# A nanobody against a PadR family regulator

The target is a PadR family transcriptional regulator from Actinophytocola sp. Every structure and binding outcome here is computed, and none is measured.

Target sequence: METSQLLKGVLDLAVLAVLRDEDGYGYDVLRRLRQAGLEEVGDASVYGTLRRLFNAGALTSYVVPSEEGPHRKYYGLNDTGRQRLAESGKTWRAFADTMDSLLGAAA

Starting nanobody: EVKLVESGGGLVQPGGSLRLSCAASGSTSSIELMGWYRQTPGKQRDLVADIFDDGDTVYGDSVKGRFTISRDNTKNTVYLQMNSLKPEDTAVYYCYGGLWSGKDYWGQGTQVTVSS

Here is the predicted structure of the unmutated complex.
């Protein structure tokens, strides 16, 4: 199973986790995901995930004005997004613990 | 690659109106921001108006209430309706396209001259 297939199941969670500590614009979120070890994540996947989470009501967005160049749209978590992160994080930890048990504890 | 082509510039009398268009072509599926900047000789480019793919807009203070930016995402085209034009609006107007990834593209510019 390729890493890209695993990512399809958890990219929403990863994006929520990145935004938990600090708001970010699209490329910044992608950069932070890759620095965390998700090096195969693509531009279009992150952009689509940000738009999906925003449309689902989990994110706020705002434009940062610039005097000299193009504006940037930042995303941040709202209360719904924080709740979704907490719930999905618990589900992931339970799933990961189960998989670790199946793969390693049988030895 | 994104290519931006402006049209609609020209000479107009004070109080007149003009409509600029800019069509984007190439790899356009990820254009988050489109807009217009203007430049007079010896000065930096100034924001005229920006519009995001979801419809959010930002206007420069000197054009608020007189200019309207709009965008047709199906044609990847941005428009600037300029009303109540003043001599100080005289400038080269540049189309701008900002990709989600942070890459920026600029058009070649179109001259707008407001003069009696």
């Amino acid at each position: 199973m390729e890493t890209s297939q695993l990512l399809k199941g958890v990219l929403d969670l990863a994006v929520l986790a990145v935004l938990r500590d600090e708001d970010g614009y699209g490329y910044d979120v992608l950069r932070r995901l890759r620095q965390a070890g998700l090096e195969e994540v693509g531009d279009a996947s992150v952009y689509g995930t940000l738009r999906r989470l925003f449309n689902a009501g989990a994110l706020t967005s705002y434009v940062v004005p610039s005097e000299e160049g193009p504006h940037r749209k930042y995303y941040g978590l709202n209360d719904t997004g924080r709740q979704r992160l907490a719930e999905s994080g618990k589900t992931w930890r339970a799933f990961a613990d189960t998989m670790d048990s199946l793969l390693g504890a049988a030895a | 690659e994104v290519k931006l082509v402006e049209s609609g510039g020209g000479l107009v009398q004070p109080g007149g109106s003009l409509r600029l268009s800019c069509a984007a072509s190439g790899s356009t599926s990820s254009i988050e921001l489109m807009g217009w900047y203007r430049q007079t000789p010896g000065k930096q480019r100034d924001l005229v108006a920006d519009i995001f793919d979801d419809g959010d807009t930002v206007y420069g203070d000197s054009v608020k209430g007189r200019f309207t930016i709009s965008r047709d995402n199906t044609k990847n085209t941005v428009y600037l309706q300029m009303n109540s034009l003043k001599p100080e609006d005289t400038a080269v107007y540049y189309c701008y396209g900002g990709l989600w990834s942070g890459k920026d593209y600029w058009g070649q510019g179109t001259q707008v001259t407001v003069s009696s």

The starting design, a single antibody domain with binding loops CDR1, CDR2 and CDR3, has no reliably predicted way of sitting on the target. Each round makes one substitution in the reference, the best design so far, and is compared with it. Residues are numbered sequentially along each chain, without an antibody numbering scheme.

## Around the target's Pro70 to Lys73

Problem: Binder Gly98 in CDR3 has no contacts we can trust, since the pose is unsettled. Is Gly98 to Arg better, worse or a tie?

Solution: Better, by prediction, and it becomes the reference. Arg98 hydrogen-bonds to the backbone of target His71 and lies against target Arg72. That anchorage seems to outweigh bringing two positive charges together.

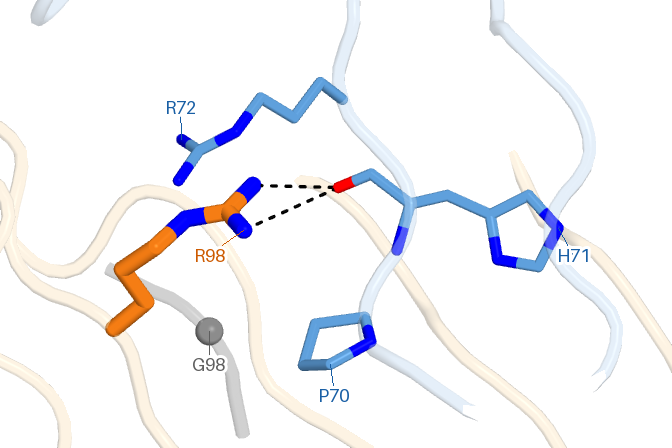
Gly98 to Arg beside target Pro70, His71 and Arg72, with the old residue gray, the new one orange and the target's residues blue. Only one of the repeated predictions is pictured each time, with dashes for its possible hydrogen bonds; the text counts only contacts that most of the models share.

Problem: Binder Asp54 in CDR2 forms a salt bridge with target Lys73. Should we prioritize Asp54 to Glu?

Solution: No, predicted binding falls, so Asp54 stays. The longer glutamate pairs with both Arg51 and Lys73 on the target, so the contacts alone do not explain the loss.

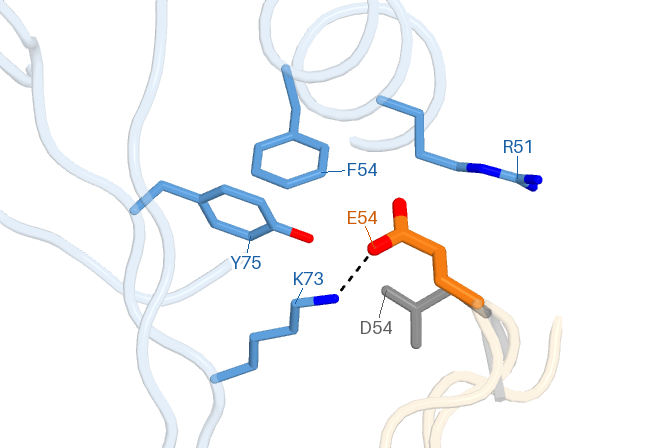
Asp54 to Glu, with target Arg51, Phe54, Lys73 and Tyr75.

Problem: Binder Asp53 in CDR2 hydrogen-bonds to target Tyr47 and rests against it. Does Asp53 to Ser sacrifice binding strength?

Solution: Yes, in the model, and the reference stands. Serine keeps the hydrogen bond but loses the packing, which suggests that covering the tyrosine matters.

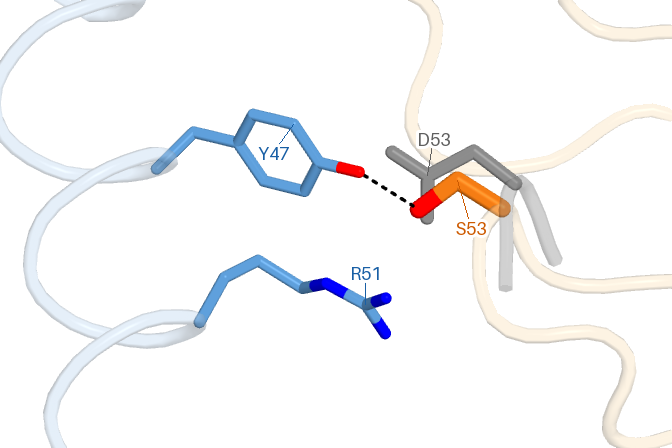
Asp53 to Ser, with target Tyr47 and Arg51.

Problem: Binder Leu33 in CDR1 sits against target Pro70. Does Leu33 to Arg make a better or a worse binder?

Solution: A far worse one, by prediction, so we keep leucine. No dependable pose remains. A long, charged side chain is probably a poor partner for proline's nonpolar ring.

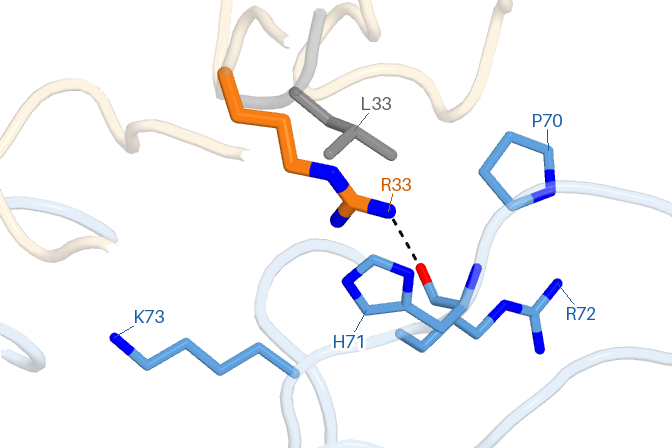
Leu33 to Arg, with target Pro70, His71, Arg72 and Lys73.

Problem: Binder Tyr96 in CDR3 also leans on target Pro70. How would you tag Tyr96 to Leu: better, worse or tie?

Solution: Roughly a tie in the computation, and Tyr96 stays. Leucine still meets Pro70, while binder Arg98 gains contact with that proline and binder Tyr37 loses it. Either nonpolar surface appears to serve.

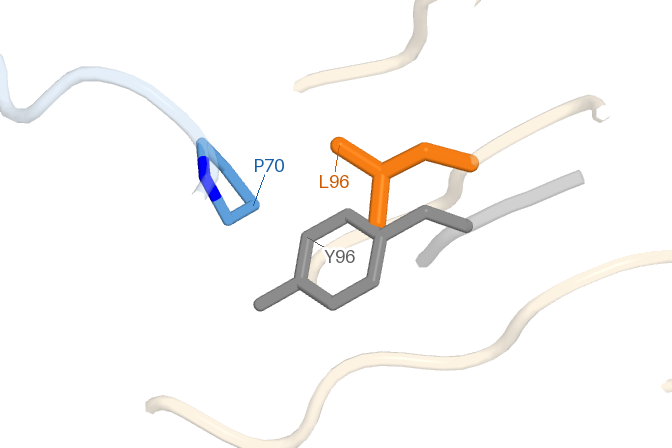
Tyr96 to Leu, with target Pro70.

Problem: Binder Phe52 in CDR2 nestles among target Val63, His71, Arg72 and Lys73. Does Phe52 to Tyr deserve priority?

Solution: No, modelled binding drops, and phenylalanine remains. The pose becomes uncertain. Tyrosine adds only a hydroxyl, so this site may lack room or a polar partner for it.

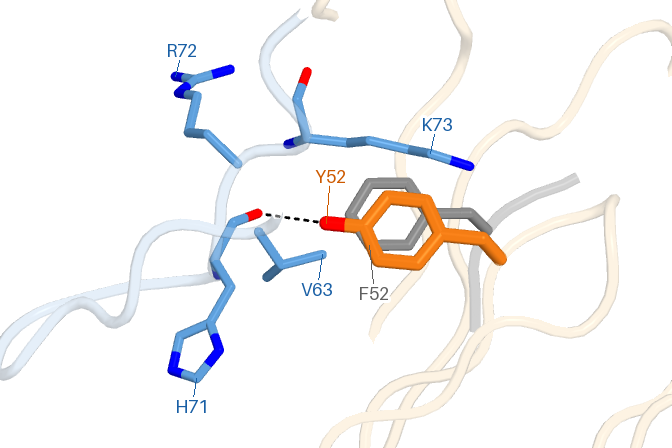
Phe52 to Tyr, with target Val63, His71, Arg72 and Lys73.

## Around the target's Tyr47

Problem: Binder Trp100 in CDR3 contacts Gly26 and Tyr47 in the target's helices. Does Trp100 to Phe cost binding strength?

Solution: No, predicted strength improves, and this is the new reference. Phe100 packs only on Tyr47 at this stage. The smaller ring may fit more easily, though the contacts do not show why.

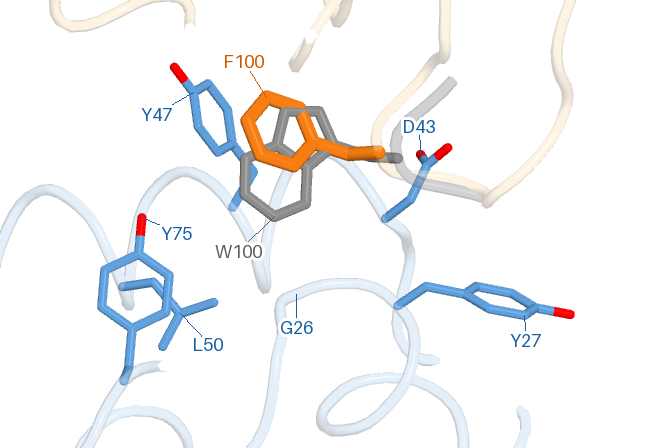
Trp100 to Phe, with target Gly26, Tyr27, Asp43, Tyr47, Leu50 and Tyr75.

Problem: Binder Ser30 in CDR1 just grazes target Ala44. Would you expect Ser30 to Ile to give a better or a worse binder?

Solution: A better binder, the model says, and we carry it forward. Ile30 settles against target Tyr47, plausibly giving the aromatic ring a hydrophobic partner that serine could not supply.

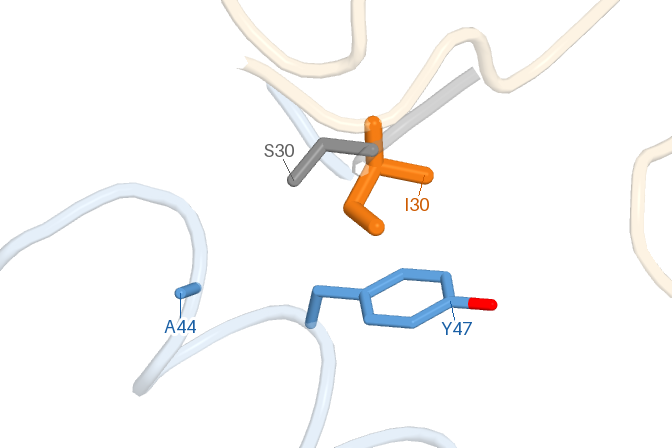
Ser30 to Ile, with target Ala44 and Tyr47.

Problem: Binder Asp53 still packs on and hydrogen-bonds to target Tyr47, and now also makes a salt bridge with target Arg51. Is Asp53 to Arg better, worse or a tie?

Solution: Better, as computed, and it joins the reference. Arg53 gives up both polar interactions but lies against Tyr47, and binder Ile30 gains contact with target Ala44. Together with the serine result, this suggests that packing on Tyr47 counts for more than hydrogen bonding to it.

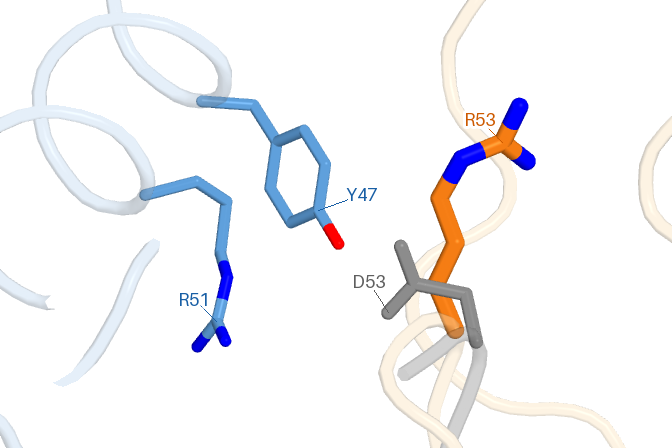
Asp53 to Arg, with target Tyr47 and Arg51.

## The binder's phenylalanines

Problem: Binder Phe52 remains among target Val63, His71, Arg72 and Lys73. Should Phe52 to Thr move up our list of binders to make?

Solution: No, predicted binding falls steeply, so Phe52 stays. The model finds no convincing pose. Threonine is probably too small to span these residues, and since tyrosine also loses, the site seems to prefer a plain nonpolar ring.

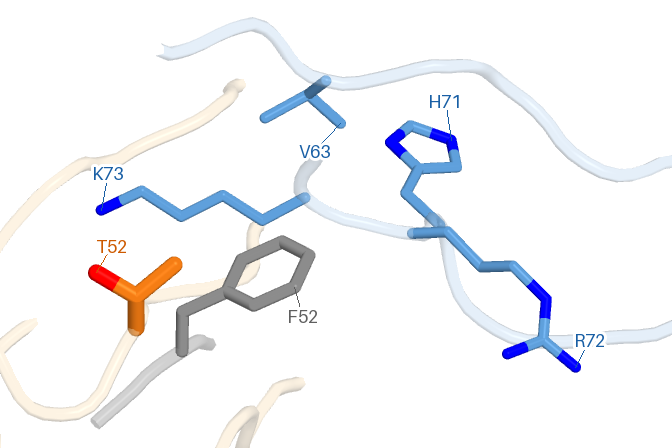
Phe52 to Thr, with target Val63, His71, Arg72 and Lys73.

Problem: In the current reference, binder Phe100 is surrounded by target Gly26, Leu30, Asp43, Val46, Tyr47 and Leu50. Does Phe100 to His give up strength?

Solution: Yes, a great deal by prediction, and the reference holds. The binder can no longer be placed reliably. Histidine's smaller, polar ring likely suits this mostly hydrophobic pocket poorly.

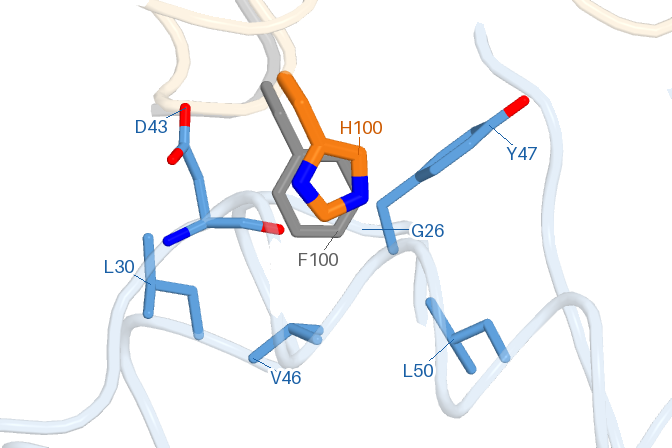
Phe100 to His, with target Gly26, Leu30, Asp43, Val46, Tyr47 and Leu50.

## Along CDR1 and CDR3

Problem: Binder Gly102 in CDR3 only brushes target Tyr27. Does Gly102 to Arg leave us with a better or a worse binder?

Solution: A much worse one in the model, so glycine stays. Arg102 packs on Tyr27 but approaches the like-charged target Arg72. Binder Arg98 gains a hydrogen bond to the backbone of target Pro70, yet binder Asp50 loses its bond to the target's His71 backbone, and binder Phe100 leaves target Leu50. The added bulk seems to shift the interface.

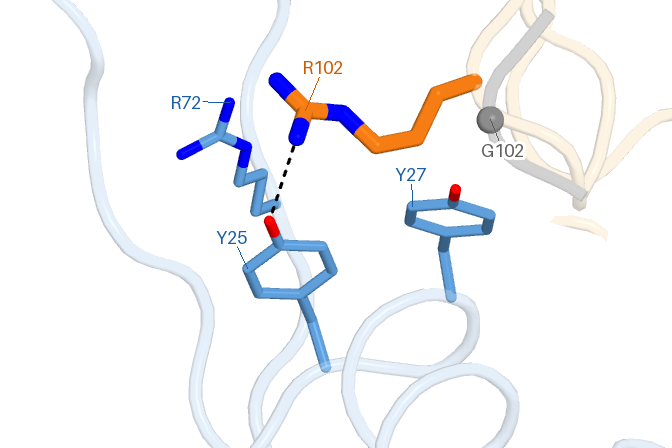
Gly102 to Arg, with target Tyr25, Tyr27 and Arg72.

Problem: Binder Glu32 in CDR1 makes only glancing contact with target Gly26 and Lys73. Which tag fits Glu32 to Ser: better, worse or tie?

Solution: Worse, by a large predicted margin, and Glu32 is retained. The pose is no longer trustworthy. Such light contacts do not explain this, although glutamate might support the loop or complement nearby positive charge.

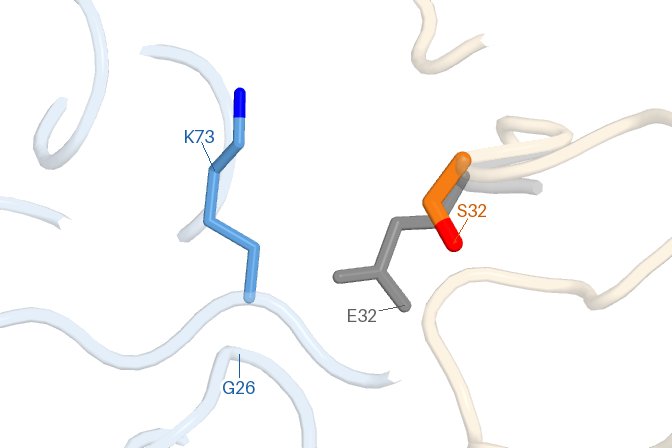
Glu32 to Ser, with target Gly26 and Lys73.

Problem: Binder Gly102 still sits at the edge of target Tyr27. Is Gly102 to Leu worth prioritizing?

Solution: No, computed binding drops sharply, and we keep glycine. Leu102 packs on target Tyr25 and Tyr27. Binder Phe100 gains Tyr27, and binder Arg98 moves onto target Pro70, which binder Tyr37 leaves. Both Arg98 and binder Asp50 lose their hydrogen bonds to the backbone of target His71. Since charged and neutral replacements both lose, size or backbone flexibility is the likelier issue.

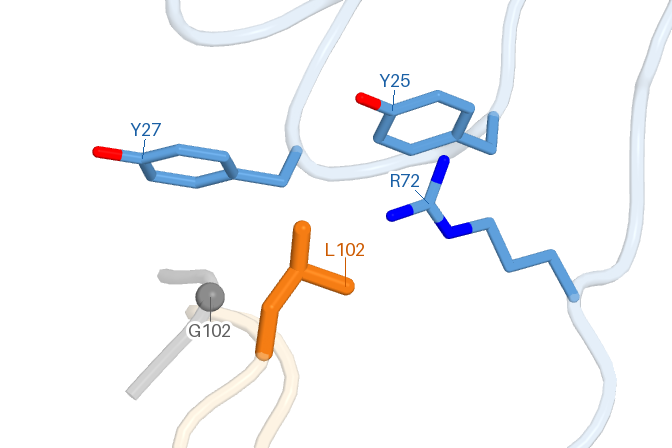
Gly102 to Leu, with target Tyr25, Tyr27 and Arg72.

Problem: Binder Ser101 in CDR3 lightly touches target Tyr27, Leu30 and Asp43. Is strength sacrificed by Ser101 to Arg?

Solution: Yes, the predicted loss is large, so serine remains. Arg101 packs on Tyr27 and forms a salt bridge with Asp43, but comes close to target Arg34. Binder Arg98 gains contacts with target Pro70, while binder Asp50 loses its bond to the target's His71 backbone and binder Phe100 loses target Leu50. The new salt bridge apparently cannot pay for that disturbance.

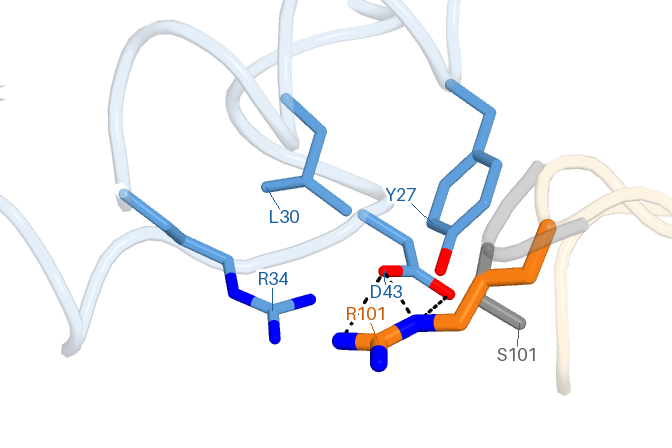
Ser101 to Arg, with target Tyr27, Leu30, Arg34 and Asp43.

Problem: Binder Leu33 now rests on both Pro70 and His71 of the target. Is the binder better or worse after Leu33 to Asp?

Solution: Far worse, by prediction, and leucine stays. Asp33 hardly reaches His71. Binder Tyr37 and Arg98 gain hydrogen bonds to the target backbone at Gly69 and Pro70, respectively, but binder Asp50 loses both its bonds to His71 and binder Ile30 leaves target Ala44. With either charge disfavored, position 33 seems to need hydrophobic packing.

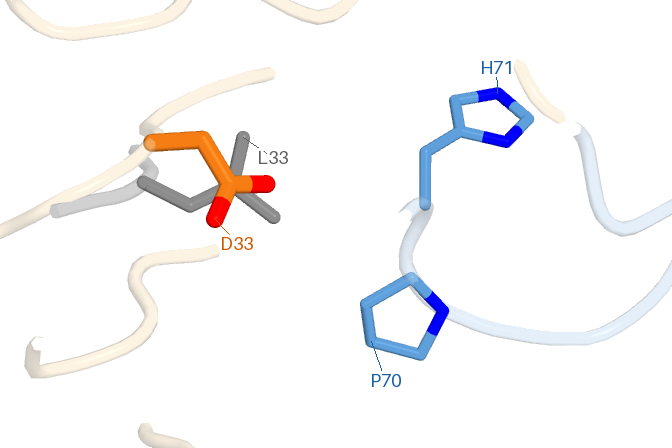
Leu33 to Asp, with target Pro70 and His71.

## The target's helical face

Problem: Binder Phe100 fills the pocket of target Gly26, Leu30, Asp43, Val46, Tyr47 and Leu50. In this setting, is Phe100 to Trp better, worse or a tie?

Solution: Much worse, as modelled, so Phe100 is kept. Tryptophan holds four of these partners but misses Leu30 and Val46. Its larger ring probably cannot seat as well, in keeping with the earlier preference for phenylalanine.

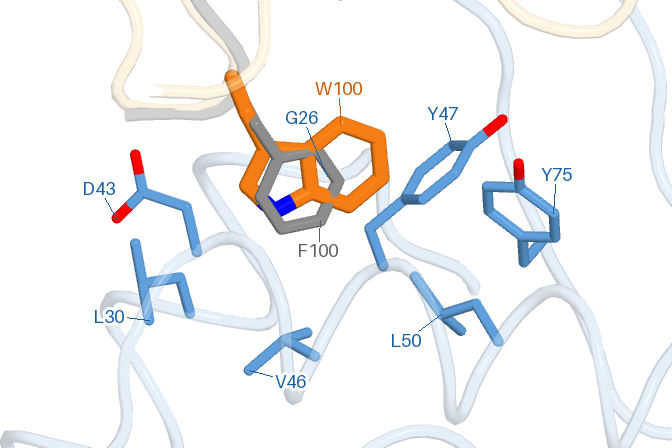
Phe100 to Trp, with target Gly26, Leu30, Asp43, Val46, Tyr47, Leu50 and Tyr75.

Problem: Binder Arg53 lies along target Tyr47. Should we give priority to Arg53 to Pro?

Solution: No, expected binding falls a long way, and arginine stays. Proline still meets Tyr47, and binder Ser29 gains a hydrogen bond to target Asp43. However, binder Asp50 loses its bond to the target's His71 backbone, binder Asp54 its salt bridge with target Arg51, and binder Asp56 its packing on target Lys73. Proline's rigid backbone likely distorts CDR2, so touching Tyr47 is not enough.

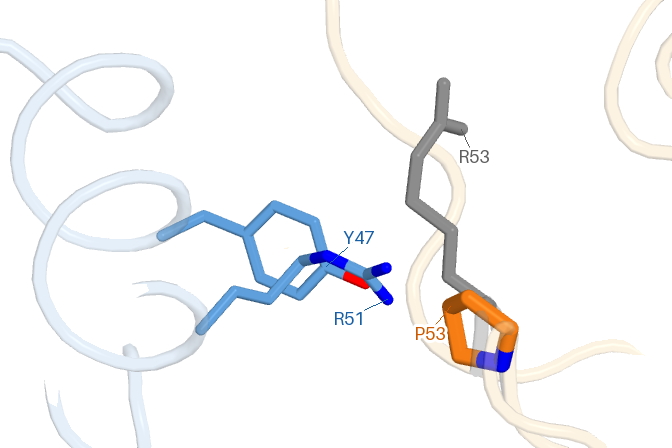
Arg53 to Pro, with target Tyr47 and Arg51.

Problem: Binder Phe100 still reaches from target Gly26 and Leu30 across to Asp43, Val46, Tyr47 and Leu50. Does Phe100 to Ile sacrifice binding strength?

Solution: Yes, heavily in the prediction, and the reference is unchanged. Ile100 contacts only target Asp43, Ala44 and Tyr47. Hydrophobicity alone seems insufficient without the reach of a flat ring.

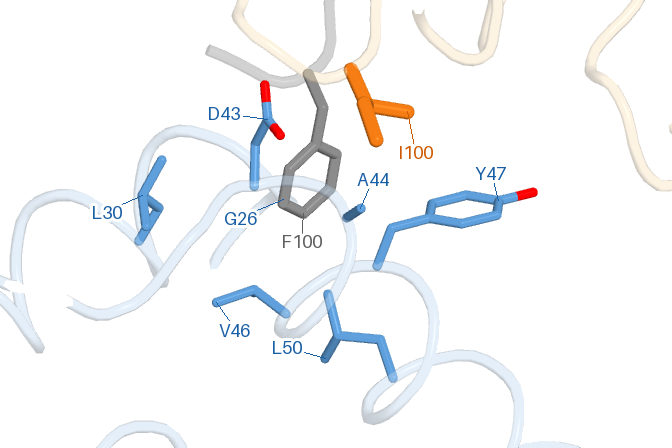
Phe100 to Ile, with target Gly26, Leu30, Asp43, Ala44, Val46, Tyr47 and Leu50.

## The whole interface

The best design carries Ser30 to Ile, Asp53 to Arg, Gly98 to Arg and Trp100 to Phe. It is predicted to bind far better than the start, with a confidently modelled interface.

Final nanobody: EVKLVESGGGLVQPGGSLRLSCAASGSTSIIELMGWYRQTPGKQRDLVADIFRDGDTVYGDSVKGRFTISRDNTKNTVYLQMNSLKPEDTAVYYCYGRLFSGKDYWGQGTQVTVSS

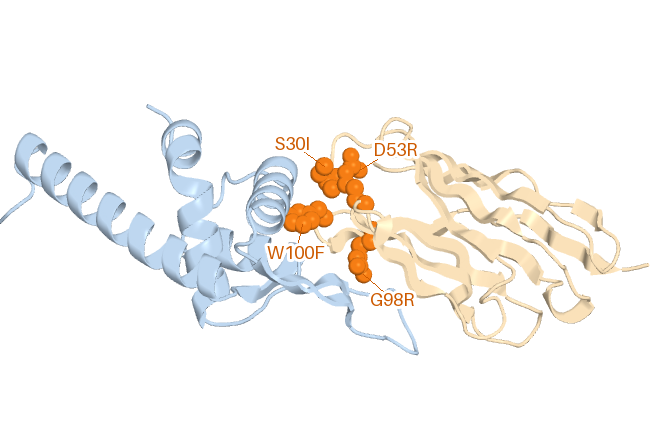
The whole final complex, with the target pale blue, the binder pale orange and side chains that differ from the start as orange spheres.

On the target's helices, the predictions favor phenylalanine at binder position 100, with Ile30 and Arg53 packing on target Tyr47. Along the target's Pro70 to Lys73, they favor binder Phe52, a hydrophobic Leu33, tyrosine or leucine at 96, and Arg98 bonded to the backbone of target His71. Binder Asp50 also hydrogen-bonds to His71, and its backbone bond disappears in several of the largest predicted losses. Binder Asp54 pairs with target Arg51 and Lys73, and binder Asp56 with Lys73.

In the binder, the predictions argue against charge at 33, serine at 32 or 53, proline at 53, glutamate at 54, bulk at 101 or 102, and every tested replacement for either phenylalanine. They favor new contacts that leave the grip on both target surfaces intact.